Reading a velvet-domain surface with a nanobody: an arginine among greasy neighbors

Let's begin with one arginine. It sits on an exposed strand of the target, with isoleucine, leucine and valine all around it, so it puts a positive charge in the middle of a mostly greasy surface. A binder here has to satisfy that charge and also cover the oily patches on either side. The target is a velvet domain-containing protein from Mortierellaceae, and the sequence shown may be only one domain of it. Velvet proteins are best known as fungal regulators of development. The binder is a nanobody, a single antibody domain that makes most of its contacts through three loops, CDR1, CDR2 and CDR3. Everything I show you, structures and outcomes alike, is computed from a model's view of the interface; nothing has been measured.

Target sequence: MTFESVGGRIIISQAGGVTSPDSRITVRLVDMSRPEAGGITVSRQVILTGPRGRPFPIEFKILFDSQVYNPEKKYALSARIEEMTGDERLQYISAYHHPLPMNGRTLYGINILVQTIC

Starting nanobody: QVQLVESGGGVVQAGGSLRLSCAASGSFLSMSEAAWYRQAPGNVRRLVAAINGFDGTPNYEDSVRGRFTISRDNAENTVSLQMNSLKPEDTAIYYCNVFAFLPKRGKAEESWGQGTQVTVSS

Predicted starting complex, target first:
């Protein structure tokens, strides 16, 4: 039994961006069998931004059990950045699921573009 | 379904230690993530520590880094939080949180424990 990973960076279009302090980043590995519902999460990674926030780019690495992978399915990534205080306000979201050419093996170098919510 | 049972809370003096434990049971393939959250009176529930279920990589809120240690026992399907050098501001209800893949449902789901009280007196 082994695990594999999908890794890369969360990026924004403007240089010098920093998340809000005390925020939670959630990166999801998604089975796209039900795309109308935003996909089916099969694994995720949570990253804390800390008291000063975290500057972009933000590295991520989602691990998954190799038995989770189904070669007949298509997979994608999504990312959200939400404040952990108050109303858990959403700060950044990826505009779309990033399509992945998964073959059950580790992938690196994936960029997830996120956009601010205004 | 994943059932979580928490234990180890209690009352301790400042500077003391406690160890929280969370036992997971049910029909799941793997826990991709386990975590501890806490909620102080009048505040929202906040993430304290998380541990990756595959390689054991931990992640901590800055206020507990160096004092708290999250760990996993894969054989027992437990996640623990060792809390050292406790301060009055650590007083809260601590909740176990697990994200696990359920093969019968073909997806990963989040589960929560009922919470365990930690009180740190000065």
């Amino acid at each position: 039994m082994t695990f594999e990973s999908v890794g890369g960076r969360i990026i924004i279009s403007q240089a010098g961006g920093v998340t809000s302090p005390d925020s939670r980043i959630t990166v999801r590995l998604v089975d796209m069998s039900r795309p109308e519902a935003g996909g089916i999460t099969v694994s995720r990674q949570v990253i804390l931004t800390g008291p000063r926030g975290r500057p972009f780019p933000i590295e991520f690495k989602i691990l998954f059990d190799s038995q989770v992978y189904n070669p007949e399915k298509k997979y994608a990534l999504s990312a959200r950045i939400e404040e952990m205080t108050g109303d858990e306000r959403l700060q950044y979201i990826s505009a779309y699921h990033h399509p992945l050419p998964m073959n059950g093996r580790t992938l690196y170098g994936i960029n997830i573009l996120v956009q601010t919510i205004c | 379904q994943v059932q979580l049972v928490e234990s180890g809370g209690g009352v301790v003096q400042a500077g003391g230690s406690l160890r929280l434990s969370c036992a997971a049971s049910g029909s799941f393939l793997s826990m991709s993530e386990a975590a501890w959250y806490r909620q102080a009176p009048g505040n929202v529930r906040r993430l304290v520590a998380a541990i990756n279920g595959f390689d054991g990589t931990p992640n901590y809120e800055d206020s507990v880094r160096g004092r708290f240690t999250i760990s996993r026992d894969n054989a027992e399907n437990t996640v623990s939080l060792q809390m050292n050098s406790l301060k009055p501001e650590d007083t809260a209800i601590y909740y176990c949180n697990v994200f696990a893949f359920l093969p019968k449902r073909g997806k990963a789901e989040e589960s929560w424990g009922q919470g365990t009280q930690v009180t740190v007196s000065s």

Residues are counted straight along each chain, not by an antibody scheme. The arginine is the target's R44. In the starting model, E33 in CDR1 and E110 in CDR3 both form salt bridges with it. CDR2's F54 lies against the target's F3, L63, F64 and D65, while L29 in CDR1 covers D65 and Q67. From CDR3, F99 sits over T41, S43 and R44, F101 rests on V42 and V68, and A108 pairs backbone to backbone with T41. This is our first current lead.

The first design carries N59Y in CDR2 and G106M in CDR3. Following N59Y/G106M, this binder is predicted to bind the target far less tightly than the current lead. In the lead, N59 hydrogen-bonds to the backbone of the target's V46 and rests on L48, while G106 only grazes I40 and V42. The model finds no trustworthy placement for the variant. Both new side chains are much bulkier, so crowding is a plausible cause, but the pair can't be separated. The lead stays.

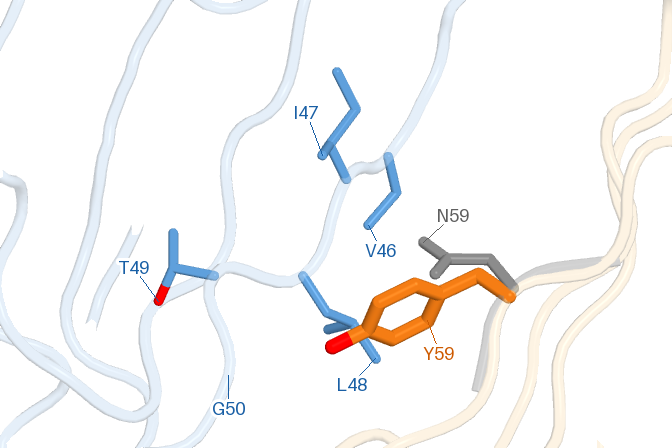
N59Y, with the old side chain in gray, the new one in orange and target residues V46, I47, L48, T49 and G50 in blue, the variant laid onto the earlier design's pose. The close-ups each come from a single predicted structure, whose polar contacts are dashed; only those that persist from model to model count as bonds in the text.

Next come S30I in CDR1 and F101Y in CDR3. Here's the takeaway for S30I/F101Y: predicted binding deteriorates sharply. S30 sits lightly near the target's D65, and F101 covers V42 and V68. With both replaced, the pose is no longer reliable. Isoleucine offers nothing polar beside an acidic residue, which may hurt, though this design can't tell us which replacement matters. The lead is unchanged.

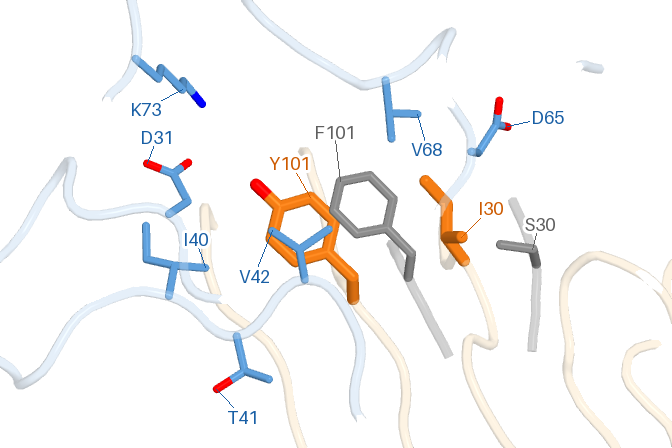
F101Y and S30I, shown with target residues D31, I40, T41, V42, D65, V68 and K73.

The next design pairs L29K in CDR1 with G106L in CDR3. For the L29K/G106L variant, the modelled affinity declines steeply. L29 had been lying against the target's D65 and Q67, and G106 was barely in contact with I40 and V42. Neither new side chain can be placed with confidence. A charged lysine is a poor stand-in for greasy leucine, and that may contribute, but G106L arrives at the same time. We keep the lead as it was.

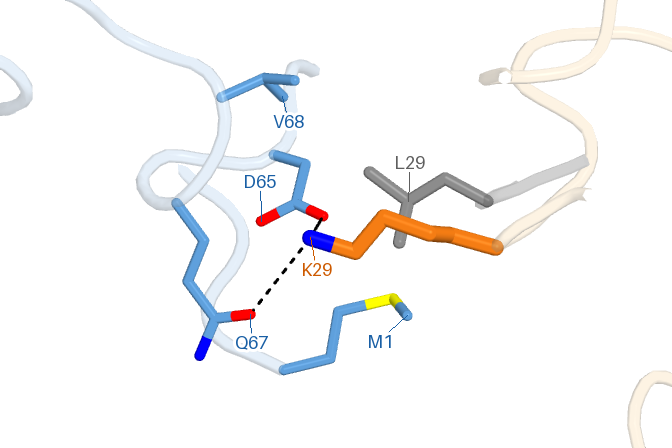
L29K, shown with target residues M1, D65, Q67 and V68.

Now S32I in CDR1 and K107R in CDR3. Judged against the current lead, S32I/K107R confers greatly improved predicted binding to the target. S32 had only brushed the target's S43 and R44; I32 settles properly against S43. At 107, lysine and arginine both lie on I40, so that contact looks much the same. The added greasy surface of I32 is one likely contributor, though the two replacements were never tested apart. Both are carried forward, and this design becomes the current lead.

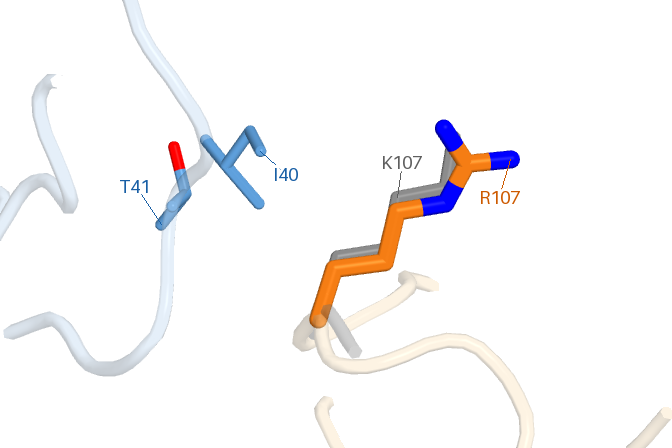
K107R, shown with target residues I40 and T41.

On that new lead, we try E33R in CDR1 with G106L in CDR3. Within the binder, the E33R/G106L change greatly decreases its computed affinity for the target. E33 had formed a salt bridge with the target's R44 and leaned on V46. Arginine reverses the charge, setting positive against positive, and the model no longer offers a dependable pose. Repulsion is a reasonable inference, but G106L is here too and could share the blame. Neither replacement is kept.

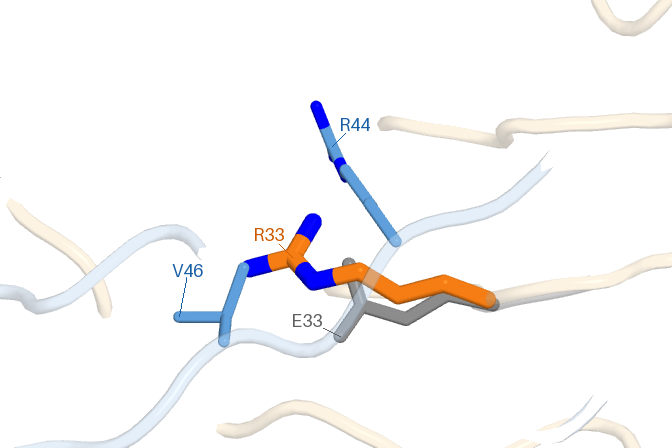
E33R, shown with target residues R44 and V46, the variant laid onto the earlier design's pose.

The next design makes two conservative-looking replacements in CDR3, F101Y and E110D. When F101Y/E110D is introduced into the current lead, predicted binding is improved. Y101 still covers the target's V42 and V68, as F101 did, and D110 keeps the salt bridge with R44 that E110 had made. The listed contacts are the same before and after, so they don't explain the gain. They do show that tyrosine is workable at 101 in this setting, despite its appearance in an earlier failed pair. Both replacements stay, and we have a new current lead.

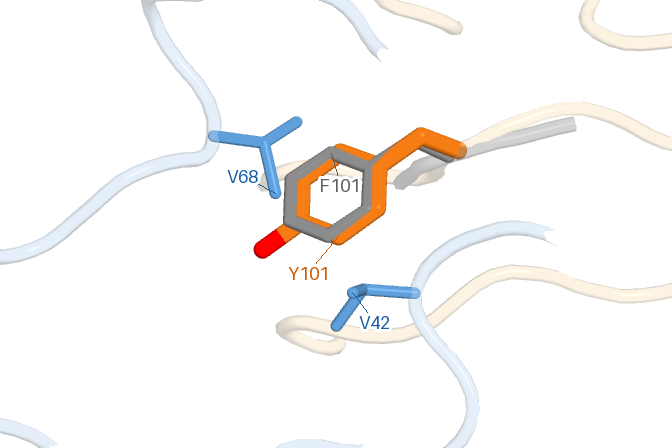
F101Y, shown with target residues V42 and V68.

Staying in CDR3, we bring in N97W and A108Y. Following N97W/A108Y, this binder is expected to bind the target far less tightly. N97 only skims the target's R44. A108 does more: it lies on V42, and its backbone pairs with the backbone of T41. In the variant the model can't settle either residue. Two small side chains have become large aromatic ones, so a tightly fitted strand pairing may have been disturbed. The lead holds.

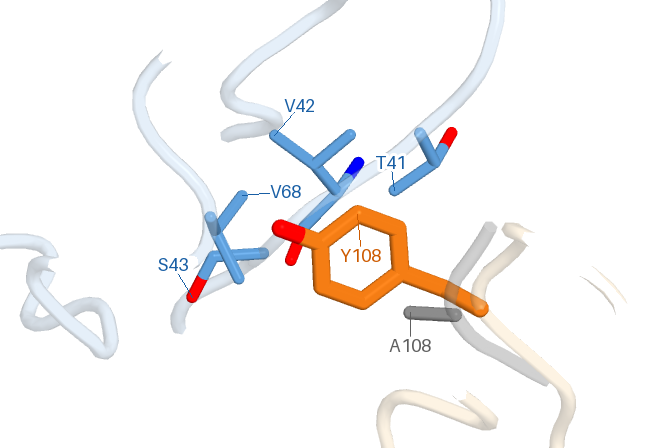
A108Y, shown with target residues T41, V42, S43 and V68, the variant laid onto the earlier design's pose.

L29K returns, this time beside R107P in CDR3. Here's the takeaway for L29K/R107P: predicted binding deteriorates markedly. This one is instructive, because the pose is readable and full of new contacts. K29 forms a salt bridge with the target's D65, hydrogen-bonds to Q67 and rests on M1. P107 lies on I40, S30 and Y101 both reach F3, and Y101 hydrogen-bonds to the backbone of V42. Yet F54 loses M1, F64 and D65. The new polar contacts apparently don't make up for that lost greasy cover. The lead keeps L29 and R107.

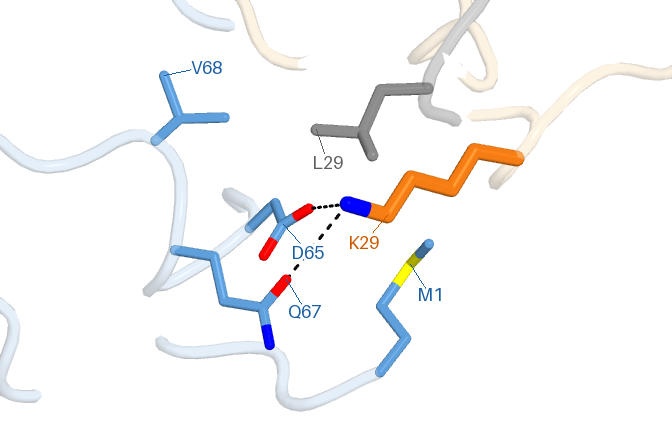
L29K, shown with target residues M1, D65, Q67 and V68.

The following design puts methionine in two places, F54M in CDR2 and Y101M in CDR3. For the F54M/Y101M variant, the predicted affinity declines steeply. In the lead, F54 touches the target's M1, F3, L63, F64 and D65, while Y101 covers V42 and V68. Methionine is greasy too, but it is flexible and has no aromatic ring, and the model gives no firm pose. Losing two rings at once may be too much; which one counts more is unknown. Nothing is carried over.

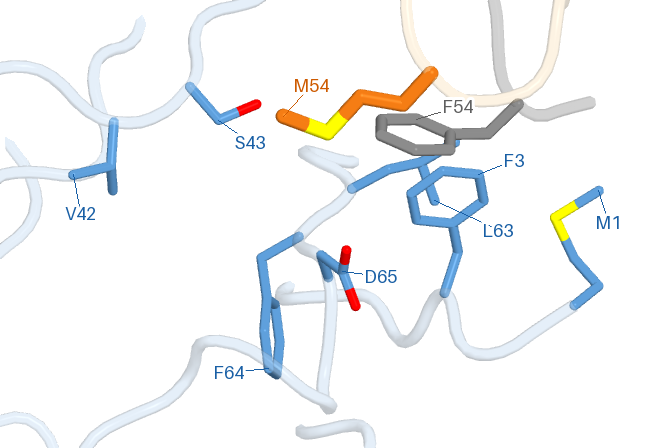
F54M, shown with target residues M1, F3, V42, S43, L63, F64 and D65.

S30N in CDR1 is now combined with F54S in CDR2. Judged against the current lead, S30N/F54S confers much weaker predicted binding. N30 does well on paper, gaining a hydrogen bond to the target's D65 and contact with M1 and F3. E33 also picks up a hydrogen bond to the backbone of V46. But S54 touches only F3, where F54 had covered five residues. A small polar side chain probably can't fill that greasy space. The lead stays in place.

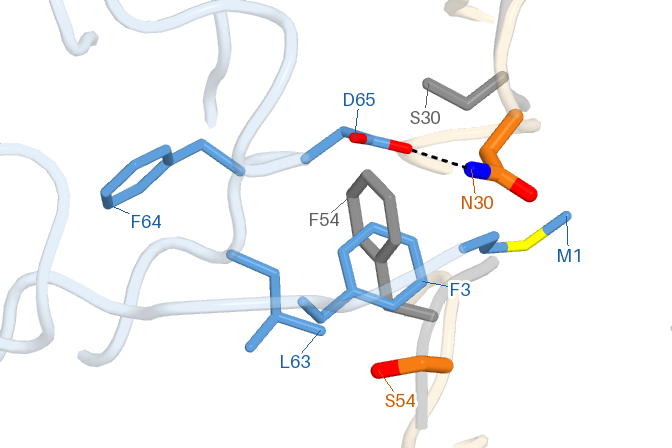
F54S and S30N, shown with target residues M1, F3, L63, F64 and D65.

Two tyrosines go into CDR2 next, F54Y and D55Y. Within the binder, the F54Y/D55Y change greatly decreases its modelled affinity for the target. Y54 keeps the target's F3 but gives up M1, L63, F64 and D65. Y55 only grazes L63, where D55 had rested against it. E33 again gains a hydrogen bond to the backbone of V46, with no rescue. Tyrosine's polar hydroxyl may sit poorly in such a greasy spot, although D55Y clouds the reading. We return to the lead.

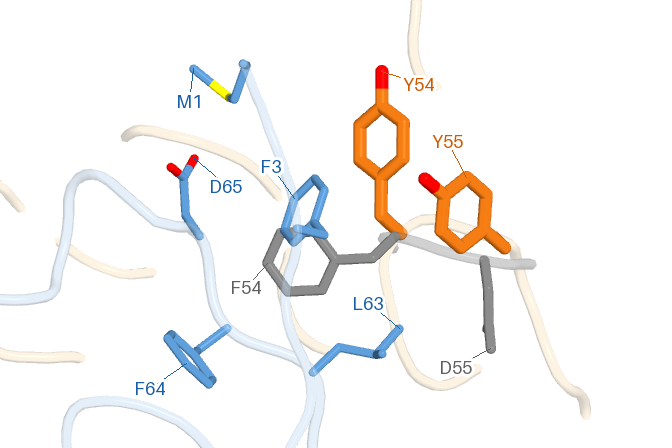
F54Y and D55Y, shown with target residues M1, F3, L63, F64 and D65.

The same two positions now take F54L and D55E. When F54L/D55E is introduced into the current lead, predicted binding to the target is weakened, though not by the large margin seen with the tyrosine pair. L54 holds on to the target's F3 and L63 but loses M1, F64 and D65. E55 still lies against L63 and adds a salt bridge with K61, and E33 hydrogen-bonds to the backbone of V46. Leucine is greasy but smaller than phenylalanine, which fits the thinner coverage. The lead is retained.

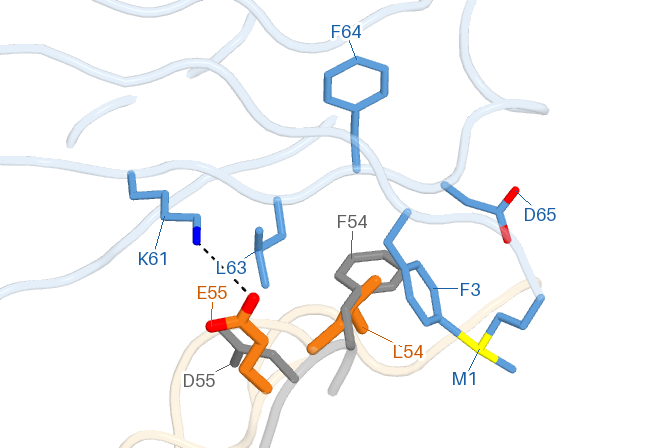
F54L and D55E, shown with target residues M1, F3, K61, L63, F64 and D65.

We move to I32T in CDR1 and F99Y in CDR3. Following I32T/F99Y, this binder is predicted to bind the target less tightly. I32 had rested on the target's S43; T32 merely brushes S43, R44 and L63. Y99 keeps S43 and R44 but loses T41. N52 gains contact with L63, evidently without making up the difference. Threonine's smaller, more polar side chain is a likely part of the loss, but F99Y may matter as well. Neither replacement goes forward.

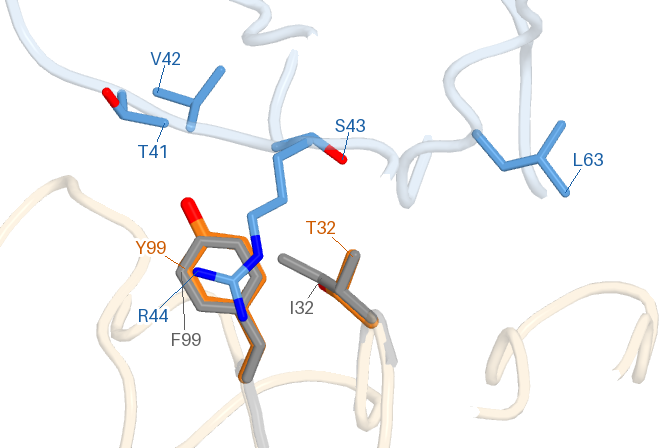
F99Y and I32T, shown with target residues T41, V42, S43, R44 and L63.

Next, A34M in CDR1 is joined by N52S in CDR2. Here's the takeaway for A34M/N52S: predicted binding improves. The contacts say little about why. Residue 34 has no steady contact with the target before or after, and residue 52 only skims L63 in both versions. Elsewhere, S30 now rests on D65, while F99 loses T41. An effect inside the nanobody is possible, but the contacts can't establish it. Both replacements are carried forward into a new current lead.

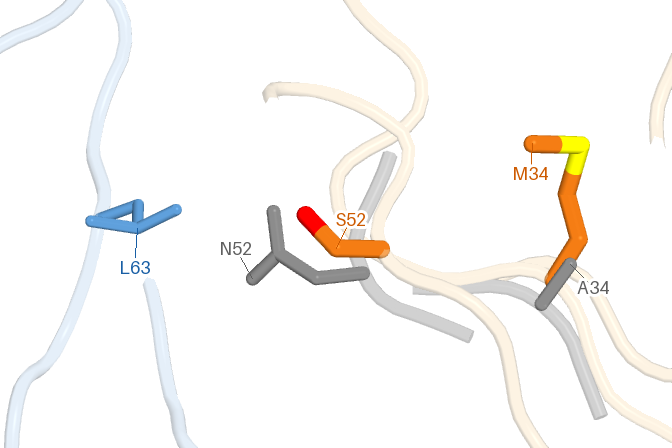
N52S and A34M, shown with target residue L63.

On this lead, F54R in CDR2 is tried with G106N in CDR3. For the F54R/G106N variant, the computed affinity declines steeply. F54 had its five target neighbors, M1, F3, L63, F64 and D65; G106 was hardly touching I40 and V42. No convincing pose survives the replacements. Even with D65 nearby, a charged arginine probably suits that mostly greasy group badly. G106N could also be contributing. The lead doesn't change.

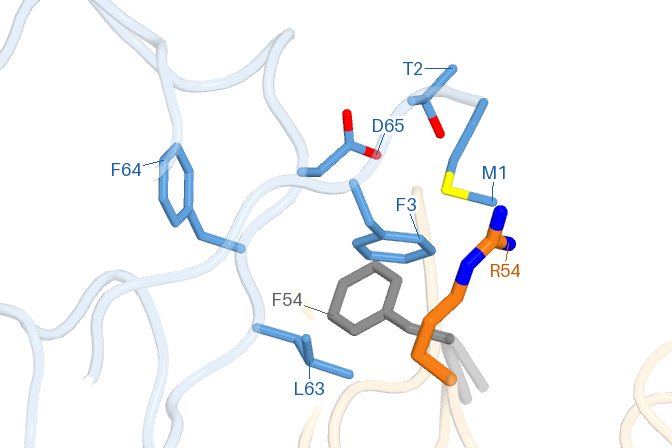
F54R, shown with target residues M1, T2, F3, L63, F64 and D65.

L29V in CDR1 and D55S in CDR2 come next. Judged against the current lead, L29V/D55S confers far weaker predicted binding. V29 still touches the target's D65 and Q67, just as L29 did. S55 is left with only a light touch on L63, and S30 loses D65. E33 even regains a salt bridge with R44. The lost contacts are modest beside the size of the drop, so they explain it only in part. L29 and D55 remain.

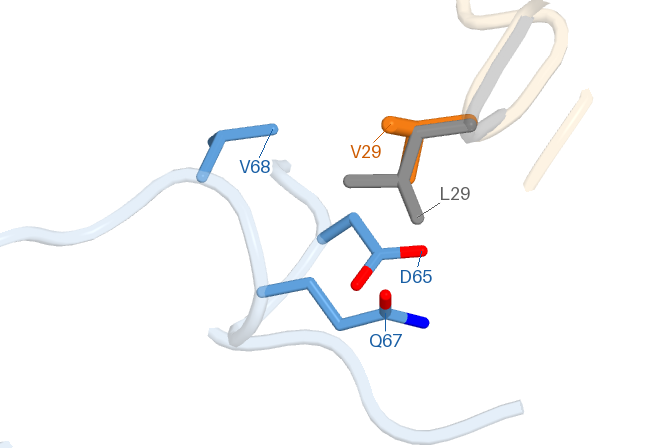
L29V, shown with target residues D65, Q67 and V68.

Now I32M in CDR1 meets F54Y in CDR2. Within the binder, the I32M/F54Y change greatly decreases its predicted affinity for the target. M32 still lies on the target's S43. Y54 keeps F3, L63 and F64 but drops M1 and D65, and around it S30 loses D65 and D55 loses L63. That again fits tyrosine's polarity being unwelcome at 54, though I32M can't be cleared. The lead is kept as it is.

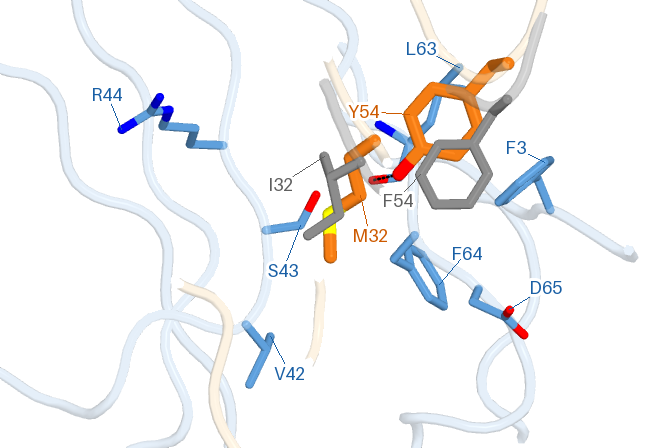
F54Y and I32M, shown with target residues F3, V42, S43, R44, L63, F64 and D65.

The next design has F54I in CDR2 and Y101N in CDR3. When F54I/Y101N is introduced into the current lead, predicted binding to the target is greatly weakened. I54 is left with L63 alone. N101 hydrogen-bonds to the backbone of V42 and still touches V68. Other contacts appear: E33 bridges to R44, the binder's R46 hydrogen-bonds to the backbone of M84, and N59 rests on L48. Isoleucine is greasy but lacks the ring's breadth, which may be why the F54 patch opens up. Neither replacement is adopted.

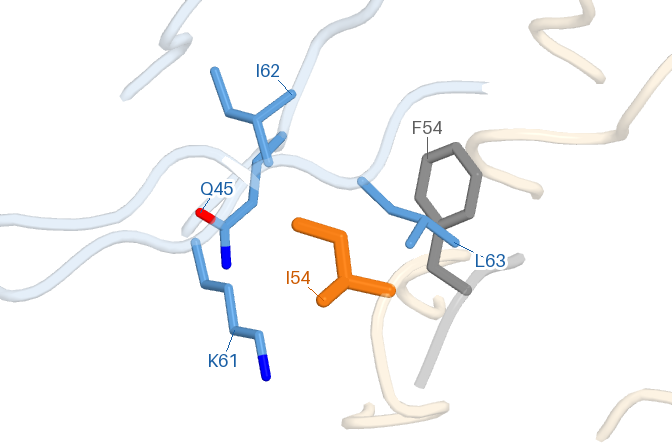
F54I, shown with target residues Q45, K61, I62 and L63, the old binder laid onto the new pose.

Back in CDR3, the design carries F99V and D110S. Following F99V/D110S, this binder is expected to bind the target far less tightly. F99 had covered the target's S43 and R44, and D110 had held R44 in a salt bridge. The model gives no reliable pose with both changed. Serine has no charge to offer the arginine, so losing that pairing is a sensible suspect, alongside the smaller side chain at 99. The lead stands.

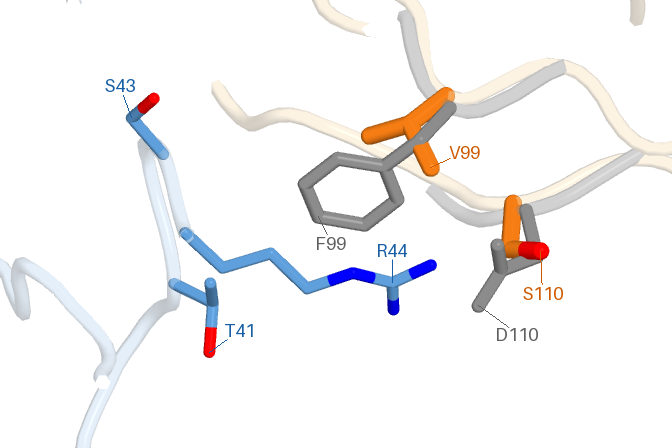
F99V and D110S, shown with target residues T41, S43 and R44, the variant laid onto the earlier design's pose.

That leaves the design with S32I, K107R, F101Y, E110D, A34M and N52S as the overall best. It is predicted to bind far better than the starting nanobody, and its modelled interface is confident.

Best design: QVQLVESGGGVVQAGGSLRLSCAASGSFLSMIEMAWYRQAPGNVRRLVAAISGFDGTPNYEDSVRGRFTISRDNAENTVSLQMNSLKPEDTAIYYCNVFAYLPKRGRAEDSWGQGTQVTVSS

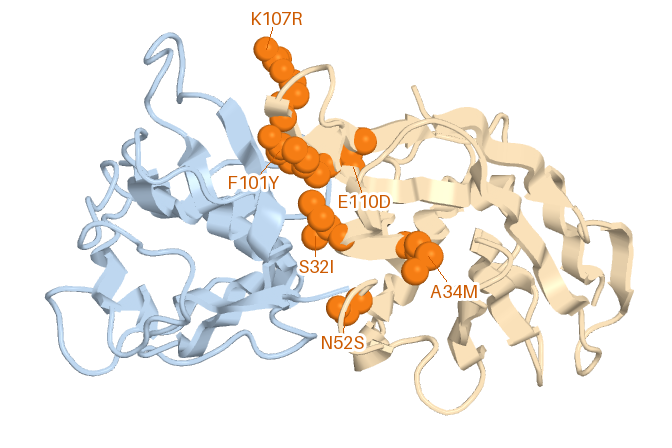
The whole final complex, with the target in pale blue, the binder in pale orange and the side chains that differ from the start as orange spheres.

So what does this target want from a binder? Every design changed two residues at once, so these lessons are leanings, not proofs.

The predictions most consistently favor phenylalanine at 54, resting among the target's M1, F3, L63, F64 and D65. Methionine, serine, tyrosine, leucine, arginine and isoleucine all came out worse there, each with a partner. The pattern suggests a broad aromatic side chain without added polarity.

For R44, they favor an acid at 110. Glutamate and aspartate both make the salt bridge, and the one design with serine there fared far worse. Keeping E33 negative also looks prudent, but its bridge to R44 isn't enough by itself: it reappeared in two poor designs.

Around that charge, the predictions favor phenylalanine at 99, a greasy isoleucine at 32 and an aromatic at 101 over V42 and V68. Leucine suits 29; lysine fared badly there twice, even when it bridged to D65. Small A108, with its backbone pairing to T41, is best left alone, and so is G106, where every larger side chain came with a steep loss.

Above all, be wary of counting new polar contacts as progress. Several designs gained hydrogen bonds or salt bridges while losing greasy cover around F54, and the predictions marked every one of them down.